Q: The site on this target, a DUF3888 domain-containing protein from Bacillales, mixes oily side chains with charged groups and loop backbone. How does a 63-residue minibinder cover the former while satisfying the latter?

The target is: MKKIIISLFLLTSLIIFSEYAQAGTEYTPQNQYPNIMERAFLRELGPSILEAMFANGDKQLFNSERIEKIVSDEQDDHYEVTLRVIGYEGSFNPPYKLIRITFQIPGVNYSGKNSVFSYSHRFINLHELRELTKYSN

The starting binder is: MSDDEAEALDFLELTRKLVRDGAIQLQQFVRVFGAGDENAIDLKELYEEAVADYEELKRRVYR

Predicted complex (target, then binder):
Amino acid sequence: MKKIIISLFLLTSLIIFSEYAQAGTEYTPQNQYPNIMERAFLRELGPSILEAMFANGDKQLFNSERIEKIVSDEQDDHYEVTLRVIGYEGSFNPPYKLIRITFQIPGVNYSGKNSVFSYSHRFINLHELRELTKYSN
Amino acid sequence: MSDDEAEALDFLELTRKLVRDGAIQLQQFVRVFGAGDENAIDLKELYEEAVADYEELKRRVYR
């Protein structure tokens, strides 16, 4: 009887751990330059970033893009990628904006486009600008 | 170096990167959406304006 109870507990624990192993969250270090994989991924997302910005009234170029967080949801078989960029009022004039976008990859429709899960922006001062651009290419 | 000089050099460097990256952003956007896309046309104008403003900024800093 005790051996059966111990075995059932071990089997139950294995099942629980297996389910938790299907989801993952990774944070990208912001205190170092982006590695090659991050840079390549951000380059691929460039058109999606601009499309999201224009759709939200931020008609401008951007720089200093960084991936901040990636969530893998293996149950629903998608990724949620949170990134940030520095934007401008107009072409490149102050005030500067921190723009944060979360994409769902792949998107939720048959177009094959990435879906914008969230979009936010706020004005930043020069001190925050220097910190956010410190480790950008 | 004074704080004003450091700010000007930081702004010049950030603007240089914006022009460098803006060329790539425009090229990729046009490849995906086409040169006739409404946003692609706006983006091209933004890039050309950024180049002109960067050249003007360089003239002010380096006379």

A: It uses two helices. On the first, F29 lies against target P47, L50 and E51, while L18 meets a patch that includes target L61 and Y88. The second runs past target F54 and the loops carrying K59 and S91. All structures and binding changes here are computed, with no measurement to confirm them. Each variant is compared with its parent, the best design so far.

Q: Would D3A help or hurt the interaction with the target?

A: Neither, really, by prediction. Binder position 3, early in the first helix, has no lasting target contact as aspartate or alanine, so its charge seems to matter little. The parent stays.

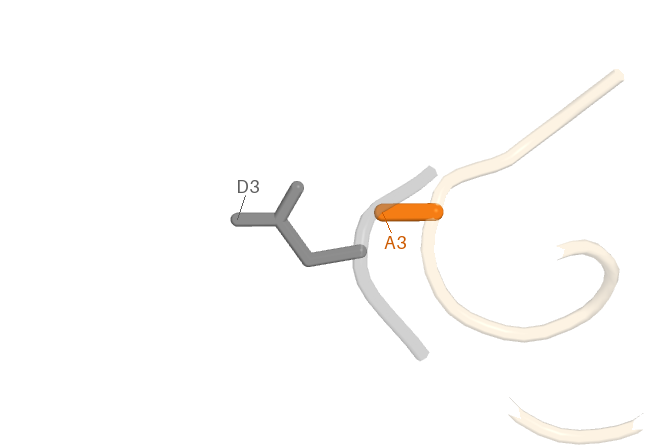
D3A, with the old binder overlaid on the new pose, the old side chain gray and the new orange; target residues, blue in close-ups, are too distant to appear. Only one of the repeated predictions is pictured each time, with dashes for its possible hydrogen bonds; only those that persist from model to model count as bonds in the text.

Q: In which direction does I24S/F29N push binding?

A: Sharply downward, in the model. On the first helix, I24 rests on target R43 and F29 covers target P47, L50 and E51. Serine only grazes R43, asparagine only grazes L50, and binder F33 also loses E51. Small polar groups probably leave this surface poorly covered, though the two effects cannot be separated.

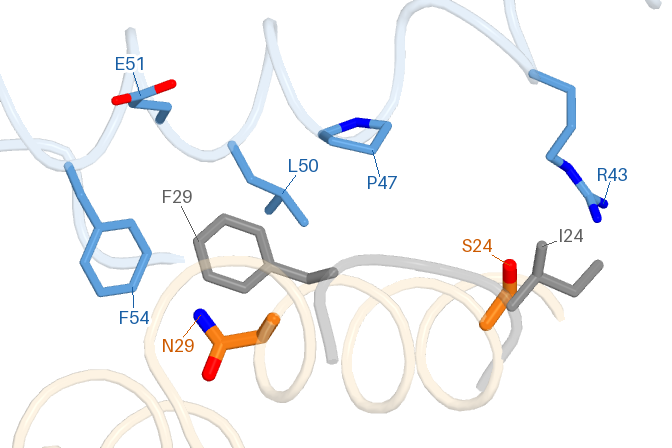
I24S/F29N with target R43, P47, L50, E51 and F54.

Q: Is binding better after R20M/D21P, or not?

A: It is predicted to be far worse. Methionine loses the hydrogen bond from binder R20 to the backbone of target N137. Proline removes a negative charge near target E65, but merely brushes target N63. Lacking a backbone NH, it may also disturb the first helix. Either substitution could be responsible.

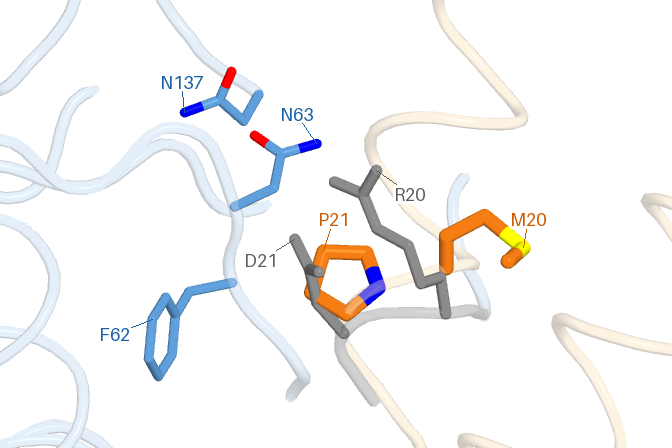
R20M/D21P with target F62, N63 and N137.

Q: Does F29L leave binding increased, decreased or unchanged?

A: Decreased, as computed. Leucine keeps target L50 but gives up P47 and E51, and binder Q28 stops resting against target R43. Since leucine is also hydrophobic, this single substitution suggests that the breadth of the ring matters.

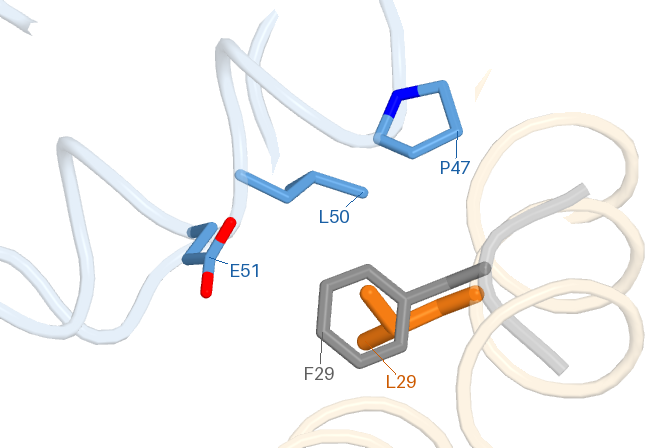
F29L with target P47, L50 and E51.

Q: Would I24V/L46D help or hurt?

A: Hurt, and badly, according to the prediction. Valine meets target R43 as isoleucine does. On the second helix, L46 lies against target Q60, whereas aspartate only skims target L61 and G90. Other losses include the salt bridge from binder D42 to target K59. A carboxylate may be costly to strip of water here, but this pair does not isolate it.

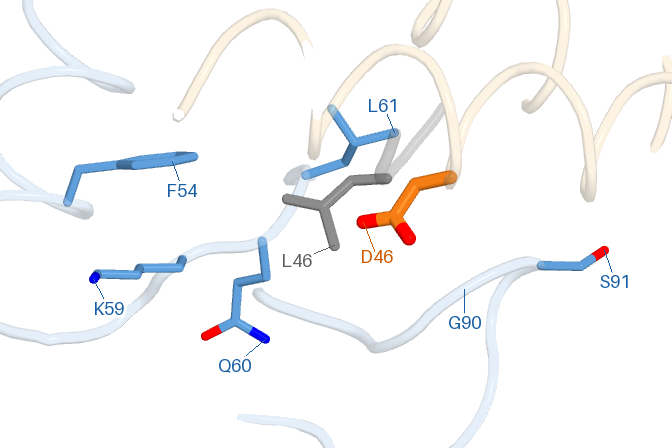
L46D with target F54, K59, Q60, L61, G90 and S91.

Q: Which way does Y54E move binding?

A: Nowhere much; predicted binding stays put. This second-helix tyrosine hardly reaches target F92, and glutamate finds no regular partner, so there is apparently little to lose. Binder L18 slips off target N63 without evident cost.

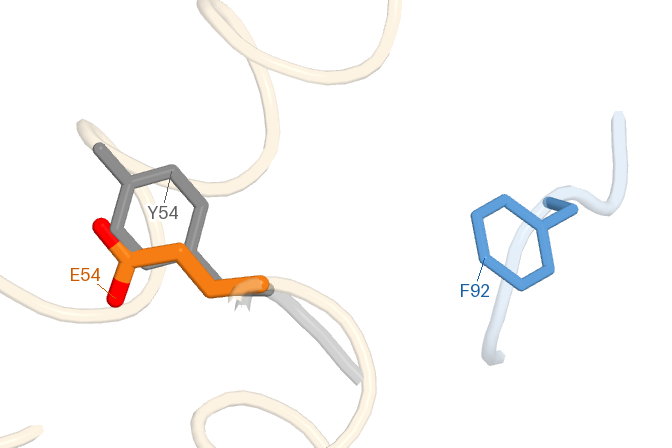
Y54E with target F92.

Q: Is binding better after L46F/A50L?

A: Not better; about the same in the model. On the second helix, phenylalanine keeps target Q60 and adds F54 and K59, while binder position 50 trades target F92 for S91. Elsewhere, binder T15, R20 and D42 lose their links to target F92, N137 and K59, respectively. Gains and losses may cancel, and the starting design remains the parent.

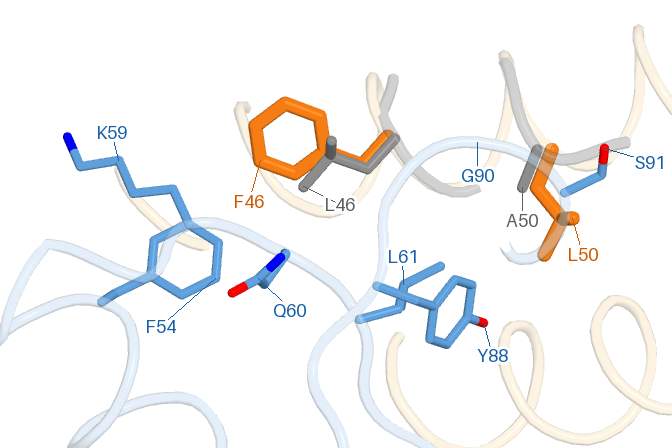
L46F/A50L with target F54, K59, Q60, L61, Y88, G90 and S91.

Q: How would you classify binding after F29R/D53S: increased, decreased or unchanged?

A: Greatly decreased, by prediction. Arginine gives up the ring's hold on target P47 and L50 and scarcely reaches E51. On the second helix, serine preserves the hydrogen bond from D53 to target S91 but loses F92. The missing ring is a plausible cause, given F29L, although serine may contribute.

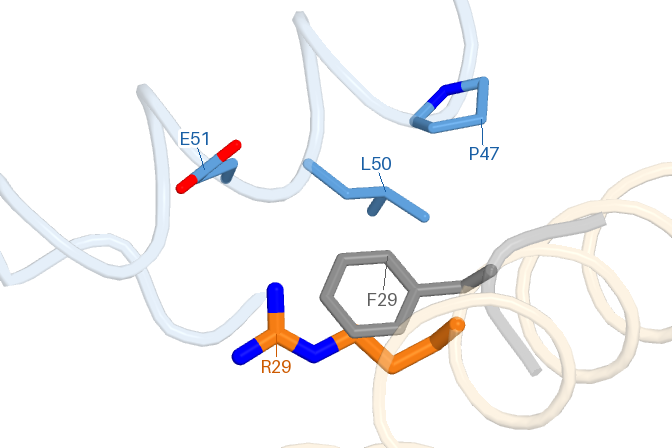
F29R with target P47, L50 and E51.

Q: Would D3Y help or hurt the interaction?

A: Neither, the model says. Tyrosine, like aspartate and alanine at this binder position, makes no persistent contact. Even a large ring seems to lie outside the interface here.

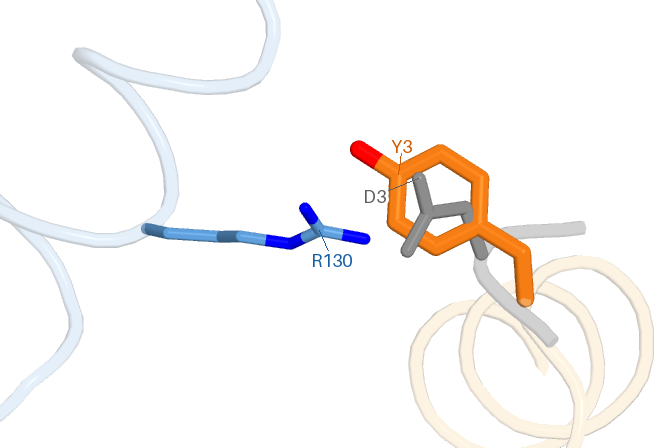
D3Y with target R130.

Q: In which direction does D10E/I24V push binding?

A: Upward, as predicted, and this variant becomes the parent. On the first helix, D10 only just reaches target R130, while glutamate, one methylene longer, lies against it and forms a salt bridge. Valine retains the contact with target R43, and binder T15 and L18 lose target F92. The bridge is a likely explanation, but neither substitution appears alone.

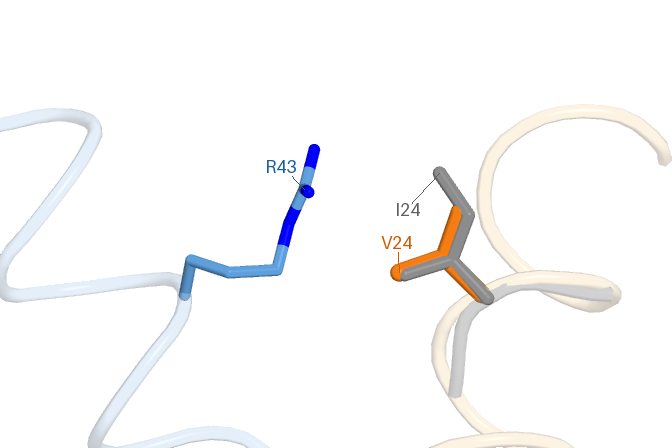
I24V with target R43.

Q: Is binding better after L14G/T15S, or not?

A: Better, yes, in the prediction, and both carry forward. In this parent, L14 on the first helix only brushes target N63, Y88 and L129; glycine is similarly marginal near N63, S91 and F92. Serine keeps threonine's contact with target S91 and adds a hydrogen bond. Binder F11 gains target F92 and binder E7 bridges to target R130, although binder D53 loses some loop contacts. Less bulk may let the helix settle differently, but the credit belongs to the pair.

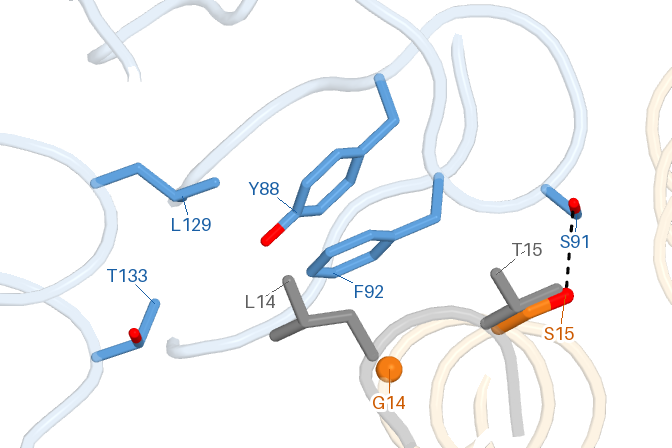
L14G/T15S with target Y88, S91, F92, L129 and T133.

Q: Is binding increased, decreased or unchanged with A50L/D53Q?

A: Decreased, as modelled, so neither is kept. Leucine touches target S91 just as alanine does. Glutamine hydrogen-bonds to S91 and reaches target G90, but drops aspartate's bond to target N93. On the other helix, E7 and E10 lose their bridges to target R130, and F11 leaves target F92. Those losses may outweigh the local gains.

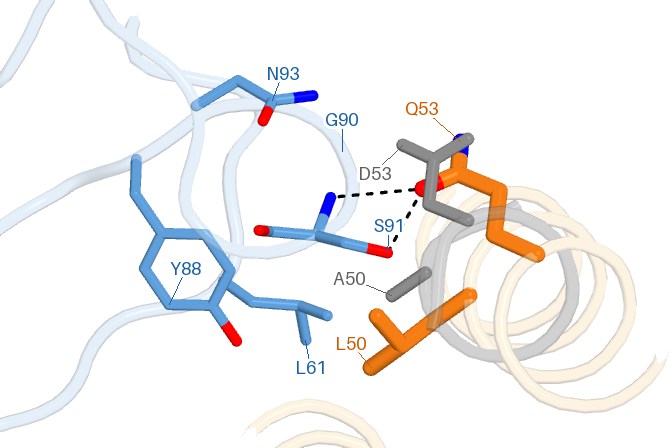
A50L/D53Q with target L61, Y88, G90, S91 and N93.

Q: Would L57R help or hurt?

A: Help, by prediction, making this the new parent. Leucine, late in the second helix, has no stable target contact. Arginine hydrogen-bonds to target N93 and the backbone of F92, so its length and donor groups appear to suit this loop. The gain comes even though binder S15 lets go of target S91.

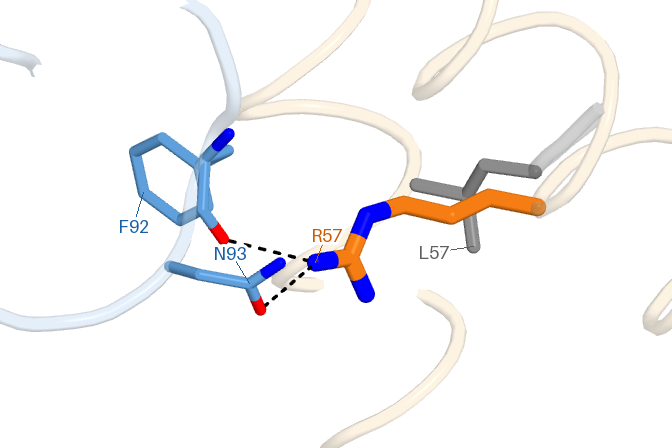
L57R with target F92 and N93.

Q: Which way does G22I push binding?

A: Steeply downward, in the model. Glycine on the first helix hardly meets target L61, and isoleucine does nestle against it. However, binder E10 loses its bridge to target R130, and binder F11 loses target F92 and L126. A branched side chain probably needs more room than exists here, disturbing the fit farther along the helix.

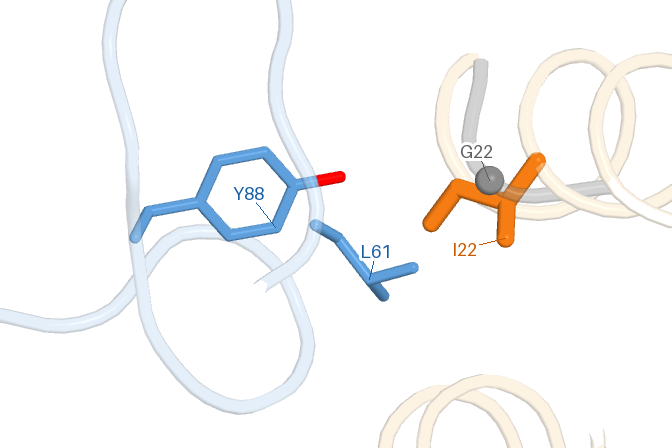
G22I with target L61 and Y88.

Q: Is binding any better after F29R/D53L?

A: No, it is computed to be much worse. The binder shifts, and arginine exchanges target P47 and E51 for F54 and a hydrogen bond to the K59 backbone, while keeping L50. Leucine loses the contacts of D53 with target S91 and F92. The binder's E10 salt bridge and F11 packing also go. New contacts apparently fail to repay the displacement, which could stem from either substitution.

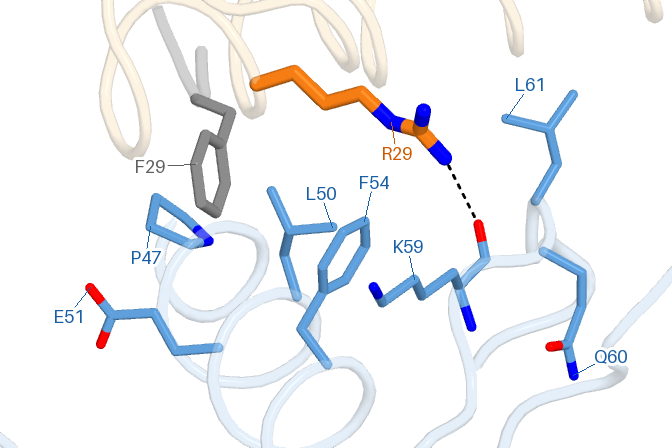
F29R with target P47, L50, E51, F54, K59, Q60 and L61.

Q: Classify the effect of D53Y/R57L: is binding increased, decreased or unchanged?

A: Strongly decreased, by prediction. Tyrosine still leans on target S91, but the hydrogen bonds from these two positions to target F92 and N93 disappear, along with the binder's E10 bridge and F11 packing. R57L undoes a favorable substitution, and the size of the drop suggests that tyrosine adds a cost.

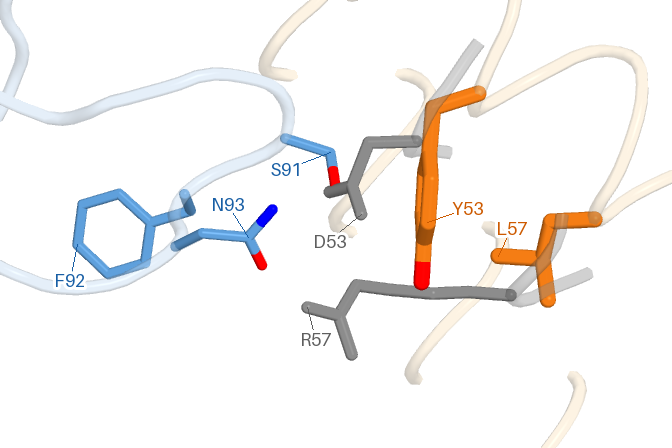
D53Y/R57L with target S91, F92 and N93.

Q: Which design ranks best overall?

A: The one carrying D10E/L14G/T15S/I24V/L57R. It is predicted to bind far better than the start, with a confidently modelled interface.

Its sequence is: MSDDEAEALEFLEGSRKLVRDGAVQLQQFVRVFGAGDENAIDLKELYEEAVADYEERKRRVYR

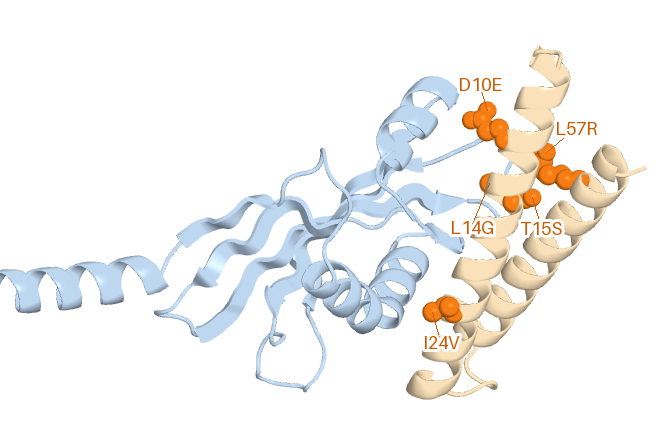
The whole final complex, with the target pale blue, the binder pale orange and side chains that differ from the start as orange spheres.

Q: What does this target want from a binder?

A: The predictions favor a hydrophobic center with polar links around it. Binder F29 spreads a ring over target P47, L50 and E51, a job that leucine does less well. Binder L18, L43 and L46 together cover target L50, F54, L61 and Y88, while binder F11 meets target F92 and L126. Binder Q25 and Q28 hydrogen-bond to target backbone, though no variant tests them.

Toward the edges, they favor polar side chains that reach a partner: arginine at binder position 57 for target F92 and N93 and, on evidence from paired substitutions, glutamate at 10 for target R130 and aspartate at 53 for the S91 loop. Glycine suits binder position 22, and small residues at 14 and 15 do well together. Positions 3 and 54 tolerate the replacements tried.

The predictions argue against branched bulk at binder position 22 and against losing the ring at 29, and less directly against proline at 21 or aspartate at 46. They favor judging each new contact by what the rest of the interface gives up for it.